The target was Photosystem I assembly protein Ycf3, from Archaea.

Target sequence: MNNKEKVLLHKGMDKVKRMEFLDALEIFERVLTMNPQIPDAWNNKGVALFRLGRPEEALECYARAQEIEPENLDALRNRAFVLRSLGRMEEALETYDTVLQKGGDAIDLESTAFVLTALGRLEEAINCLLLARDKAPLDRFETEIEQLKGMIEQKRSEADSVPGESSADEENSEGKE

Starting antibody Fv, numbered sequentially along each chain: VH: QVQLVQSGAEVKKPGSSVKVSCKASGGSISSNNVSWVRQAPGQGLEWMGWIYPSNGETNYAQKFQGRVIITADESSNTAYMELNSLKSEDTAVYYCAKIDYTASFKSKKSKIKYDVIWGQGTMVTVSS VL: DIVLTQTPLSLPVSLGDQASISCRSSQSLEDKDGRISLHWYLQKPGQSPKLLIYKASNRASGVPDRFSGSGSGTDFTLKISRVEAEDLGVYFCSQDYGRKHVTFGAGTKLELK

Structure prediction before any mutation:
């Protein structure tokens, strides 16, 4: 990457920091015309496109960033977040799973728990948050765990008002933590 | 995956201090706590303290309170243990140790690969 | 601090024997979320400790299935169904309950008769 490309890349990133997304997009398009093999340019172009309300184009940019730099966790995180915003929760979960396999942090585990919650997999979401707490003992994880326990308790109370046997045993299979 | 490489052996005089480094590779030093554990010749394992590098929180065993300082530097991916006012009974191998795990939630049955990674140890000899 | 008491301190065996090592905690190691903060390590001569069992009963990656952990509350057991030469060394239990002080048992030396 030559010095002209470096200068333009940093200028575009400054525009992103200042929330000037249309200007940022134009700069990253110039950078990528000069050199289409810059993963940070693709990733930040995707960020700008998402903020401009063009999420499908953002996903394409993140795919290009990942192709160039397969170990790029930022592109995967951004892809997962865009998928969440589009309601594509199964794809978001699969993307976060890739992040976790590559050494994800406590925030990645928290994001995974959000997606599990949206998919109705509440016990797994709790287990995911317990792992996040182990990595970084943030007070909000305790609040999130207790909220999920409350949701499970409410579902049990509703189930107890219906005659019949419990079938929850099949849904309680888990990896021990 | 994560590897911990410690600084080399040291010979120290009583009353001096030692600072042992623990550099992580293949993962972040900040991904979980880092513990320091020592083992005197022929003895068991003795926990000295831990740090959560993400927020700098530390906790020290009562025996070492006031003599041990545990720090971490995220930019160099390295944790440190400094032991002051050395005595001959501080002669030991000093280890750093760190939890390292991965988890998968995409299938109905979660899978966890959990490990605790130890450094190779640093021999500190305190003699006059 | 939480005291861990291991028994026996020395365990002579023949290869192929079953072996059982006890660790007793001065207080319960089970938290409000049902997680047990008790772990087992093997240390061979001249080596760093190696994790065998985490959270009382879970085998760490690469640990043979002849190793098993069990127990709850204050009483924990490590079992080896058939001792092999590579299993000889010192076994330690450890606790990290509540993000407080970590402690270790005194160790159990598994050695040939």

None of these antibodies was made or assayed; all structures and binding effects are predictions.

## Round 1: heavy 31

Heavy S31N, in CDR-H1, left predicted binding about the same. Serine had only grazed target K135, while asparagine lay against target D105 and hydrogen-bonded to the G103 backbone. The added contacts brought no clear benefit, so the starting design remained the baseline.

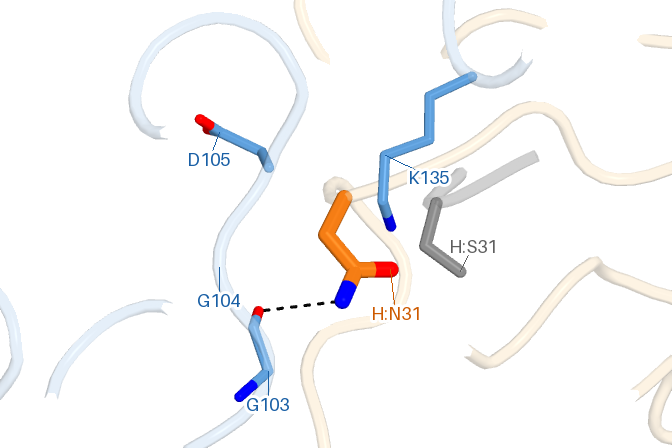
Heavy S31N near target G103, D105 and K135, with the old side chain gray, the new one orange and target residues blue. Dashes in these pictures mark polar contacts in a single prediction; the description keeps to bonds found in a majority of the models.

## Round 2: heavy 52 and light 33

With heavy Y52L and light D33G, predicted binding was far weaker. In CDR-H2, Y52 had rested against target P137; in CDR-L1, D33 had formed salt bridges with target R133 and K149. The variant could not be placed reliably on the target, so its contacts were unknown. Losing either the ring or the carboxylate could have mattered, and both changes were dropped.

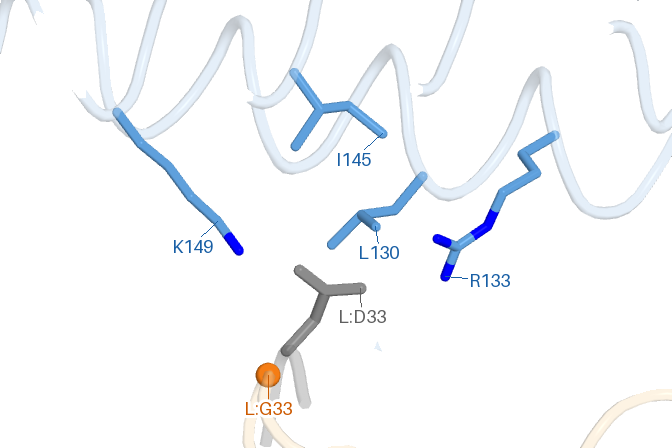
Light D33G, overlaid on the earlier pose, near target L130, R133 and K149.

## Round 3: light 35

Light R35Q, in CDR-L1, was favored by the calculation. Arginine had made a salt bridge with target D134 and a hydrogen bond to the L130 backbone, but sat near the positive R133. Neutral glutamine kept only the packing against L130, while heavy N33 gained a backbone hydrogen bond with target K135 and heavy W50 reached P137. Relief of repulsion may have helped in this setting, as may the shifted contacts. This became the baseline.

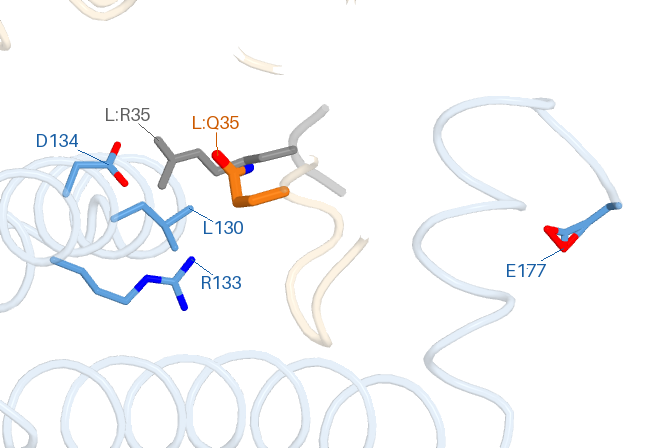
Light R35Q beside target L130, R133 and D134.

## Round 4: heavy 101 and light 33

Heavy Y101I with light D33H was predicted to bind more tightly. In CDR-H3, isoleucine preserved tyrosine's contacts with target L131 and K135, and heavy Y114 gained contacts with L131 and D134.

Light D33 had paired with target R133 and K149 but lay near the acidic E142 and E146. Histidine hydrogen-bonded to both E142 and K149 and added packing against I145. A largely neutral donor and acceptor plausibly suited these mixed charges, though neither change was tried alone. Both entered the baseline.

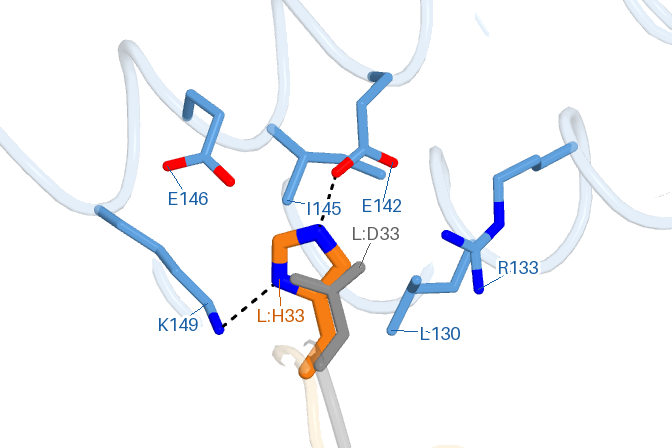
Light D33H among target R133, E142, I145, E146 and K149.

## Round 5: light 31

Light D31E, in CDR-L1, made little difference to predicted binding. Aspartate had formed a salt bridge with target R133, whereas the longer glutamate found no lasting contact. That bridge therefore seemed dispensable, but the baseline kept D31.

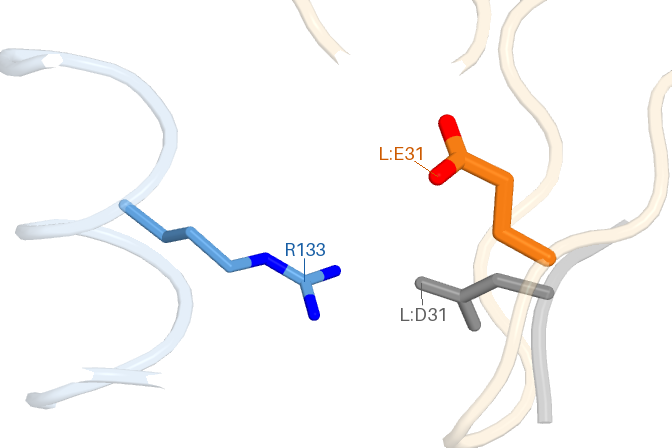
Light D31E beside target R133.

## Round 6: light 33

The calculation rated light H33Q level with the baseline. Glutamine retained histidine's hydrogen bonds to target E142 and K149 and added one to E146, while neighboring light K32 lost its salt bridges to both glutamates. Neutral hydrogen bonding, with or without a ring, appeared sufficient. H33 stayed.

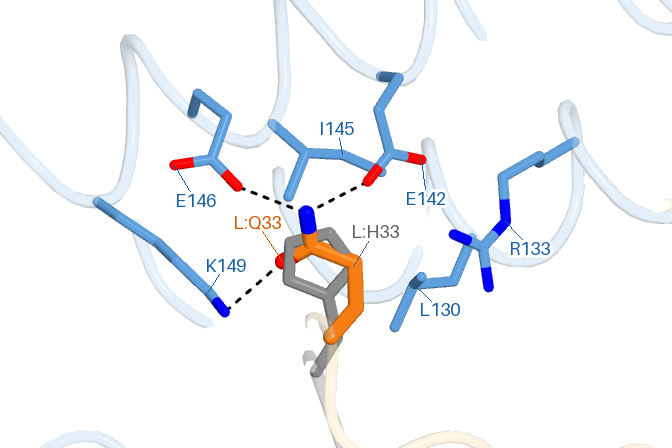
Light H33Q near target E142, E146 and K149.

## Round 7: heavy 108 and light 33

Heavy K108Y with light H33R underperformed by a wide margin in silico. Heavy 108, in CDR-H3, only skimmed target R121 and E124 as either residue. At light 33, arginine traded histidine's hydrogen bonds for salt bridges to target E142 and E146, which light K32 lost, and brought positive charge near R133 and K149. Repulsion and competition were plausible causes, although the tyrosine could not be excluded. Neither change was kept.

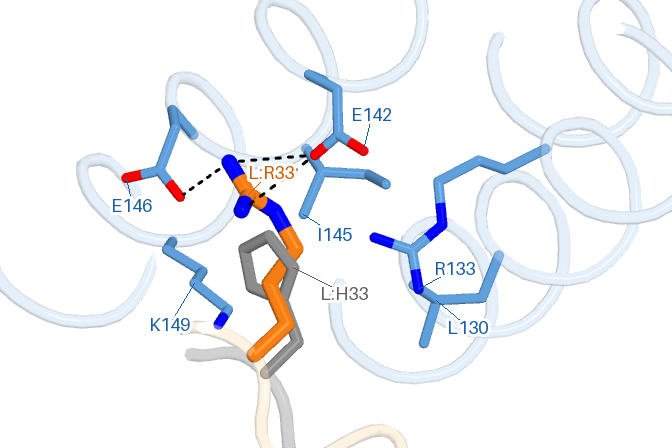
Light H33R among target R133, E142, E146 and K149.

## Round 8: heavy 31 and 32

Predicted binding was stronger with heavy S31N and N32A together. Serine had by now come to rest against target D105; asparagine kept that contact and hydrogen-bonded to the G103 backbone and, through its own backbone, to K135. Alanine lay against K135 as N32 had, and light R99 gained a salt bridge with target D139.

Since S31N alone had been neutral on an earlier baseline, the smaller neighbor may have let the loop settle, but N32A was never isolated. The pair joined the baseline.

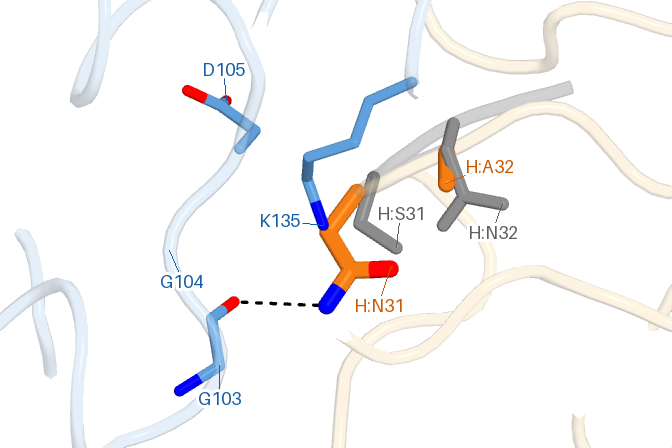
Heavy S31N and N32A near target G103, D105 and K135.

## Round 9: heavy 57 and 99

Heavy E57Q with heavy I99L was neither favored nor disfavored by the calculation. In CDR-H2, glutamine touched target P137 as glutamate had, suggesting that charge mattered little there. In CDR-H3, leucine matched isoleucine's packing against target D134 and K135. The baseline stood.

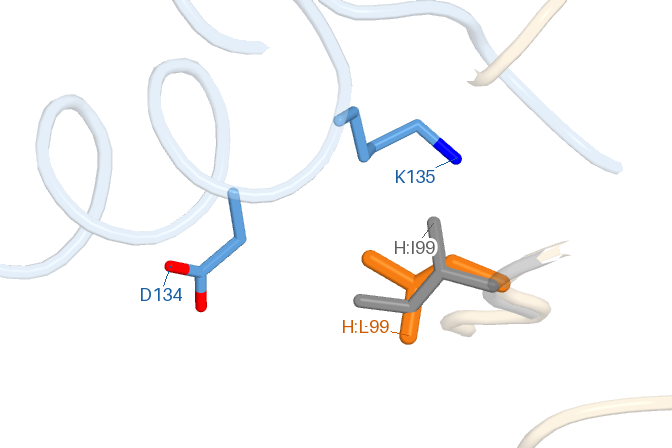
Heavy I99L against target D134 and K135.

## Round 10: heavy 52 and 105

Heavy Y52E with heavy F105W was predicted to bind more weakly. Tyrosine had covered target A136, P137 and L138; glutamate reached only A136, and heavy W50 and E57 also lost P137.

In CDR-H3, F105 had nestled among target L100, T112, L116 and C128. Tryptophan kept these contacts and added L109, E124 and L131. Stripping a ring from a nonpolar patch may have outweighed this gain, or tryptophan may have been too bulky. Both were discarded.

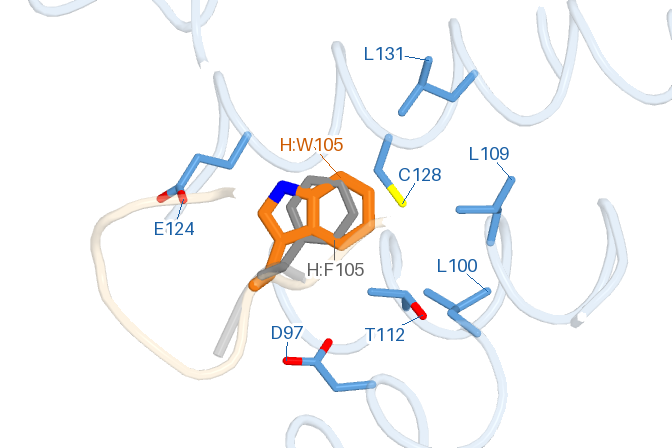
Heavy F105W among target L100, L109, T112, C128 and L131.

## Round 11: light 99

Predicted binding held steady with light R99K, in CDR-L3. Arginine had touched target R133 and P137, hydrogen-bonded to the A136 backbone and paired with D139. Lysine instead lay against D134 and hydrogen-bonded to its backbone, apparently an even trade. R99 was retained.

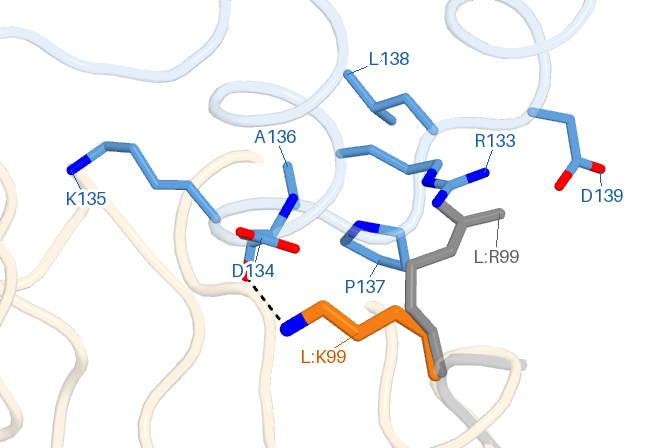
Light R99K near target D134, A136, P137 and D139.

## Round 12: heavy 31

Heavy N31D performed much like the baseline in silico. Aspartate still touched target D105 but lost asparagine's hydrogen bonds to G103 and K135. As in round 1, hydrogen bonding here seemed to count for little by itself. N31 remained.

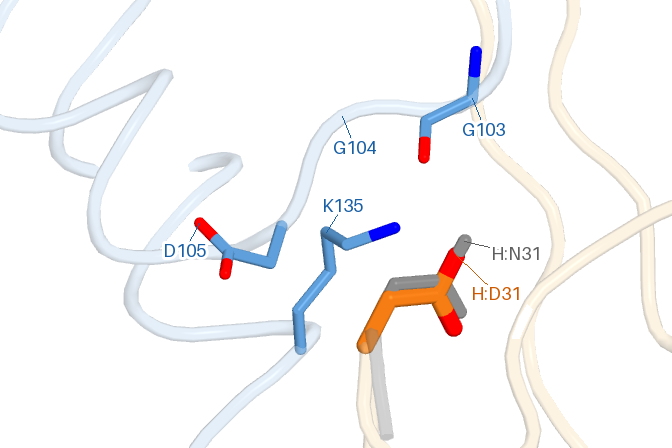
Heavy N31D near target G103, D105 and K135.

## Round 13: heavy 106

Heavy K106E, in CDR-H3, had no clear effect on predicted binding. Lysine had lain against target D97, and glutamate placed negative charge near both D97 and E94. Both residues hydrogen-bonded to D97 through their backbone, which may explain why reversing the charge was tolerated. The baseline kept lysine.

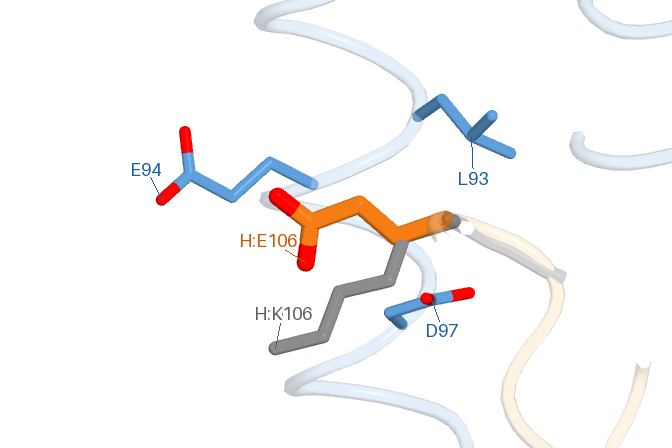
Heavy K106E near target E94 and D97.

## Round 14: heavy 57 and 102

With heavy E57K and heavy T102I, the calculation again showed no preference. Lysine kept glutamate's contact with target P137 and added a hydrogen bond to its backbone. In CDR-H3, isoleucine met target Q101 just as threonine had, finding no new nonpolar partner. Neither change was adopted.

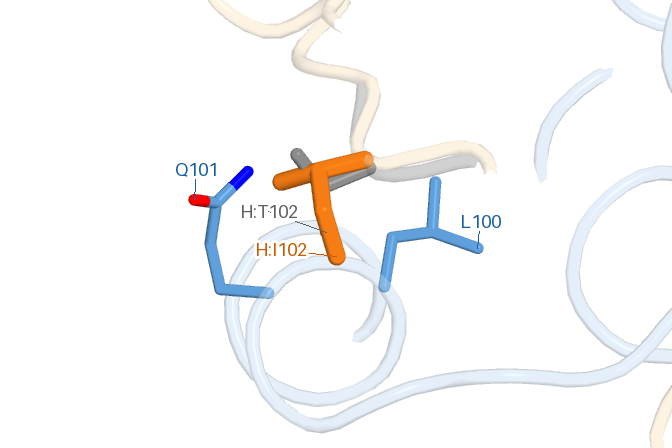
Heavy T102I beside target L100 and Q101.

## Round 15: heavy 99 and light 35

Heavy I99L with light Q35R left predicted binding essentially unchanged. Leucine again preserved the contacts with target D134 and K135. Arginine kept glutamine's contact with L130 and regained both the D134 salt bridge and the unfavorable proximity to R133. Glutamine's advantage in round 3 thus seemed to depend on the surrounding residues. The baseline was retained.

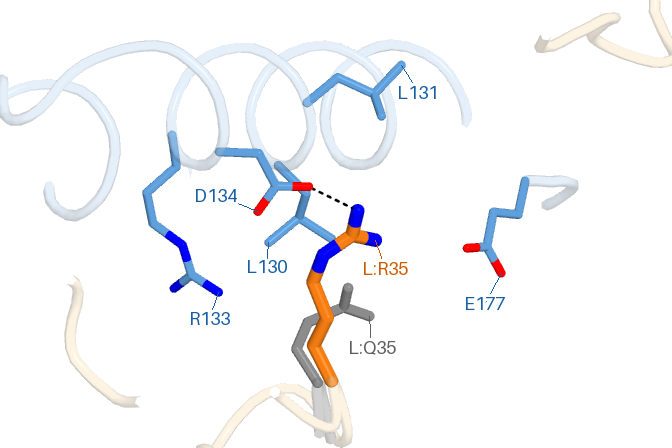
Light Q35R beside target L130, R133 and D134.

## The final design

The best design came from round 8 and carried heavy S31N, N32A and Y101I with light D33H and R35Q. It was predicted to bind far more tightly than the start, with a confidently modelled interface.

Final sequences: VH: QVQLVQSGAEVKKPGSSVKVSCKASGGSISNANVSWVRQAPGQGLEWMGWIYPSNGETNYAQKFQGRVIITADESSNTAYMELNSLKSEDTAVYYCAKIDITASFKSKKSKIKYDVIWGQGTMVTVSS VL: DIVLTQTPLSLPVSLGDQASISCRSSQSLEDKHGQISLHWYLQKPGQSPKLLIYKASNRASGVPDRFSGSGSGTDFTLKISRVEAEDLGVYFCSQDYGRKHVTFGAGTKLELK

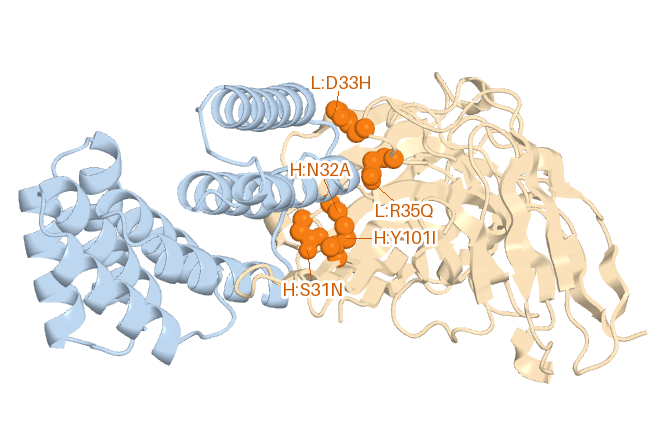
The final complex, with the target pale blue, the antibody pale orange and side chains that differ from the start as orange spheres.

## What the predictions favored

The modelled interface rested on nonpolar contacts: heavy F105 among target L100, T112, L116 and C128, heavy I101 and Y114 against L131, and heavy W50 and Y52 over P137. The predictions favored keeping phenylalanine at heavy 105 and tyrosine at heavy 52, although their replacements were tried only in pairs.

Among the mixed charges of target R133, E142, E146 and K149, they favored a neutral hydrogen-bonding residue, histidine or glutamine, at light 33. Glutamine at light 35 helped in one setting, and alanine at heavy 32 helped alongside N31. Heavy 31, 57, 99, 102 and 106 and light 31 and 99 tolerated the alternatives tried.

The combinations to avoid in these predictions removed the heavy 52 ring or put glycine or arginine at light 33. Extra hydrogen bonds or salt bridges alone did not reliably strengthen predicted binding.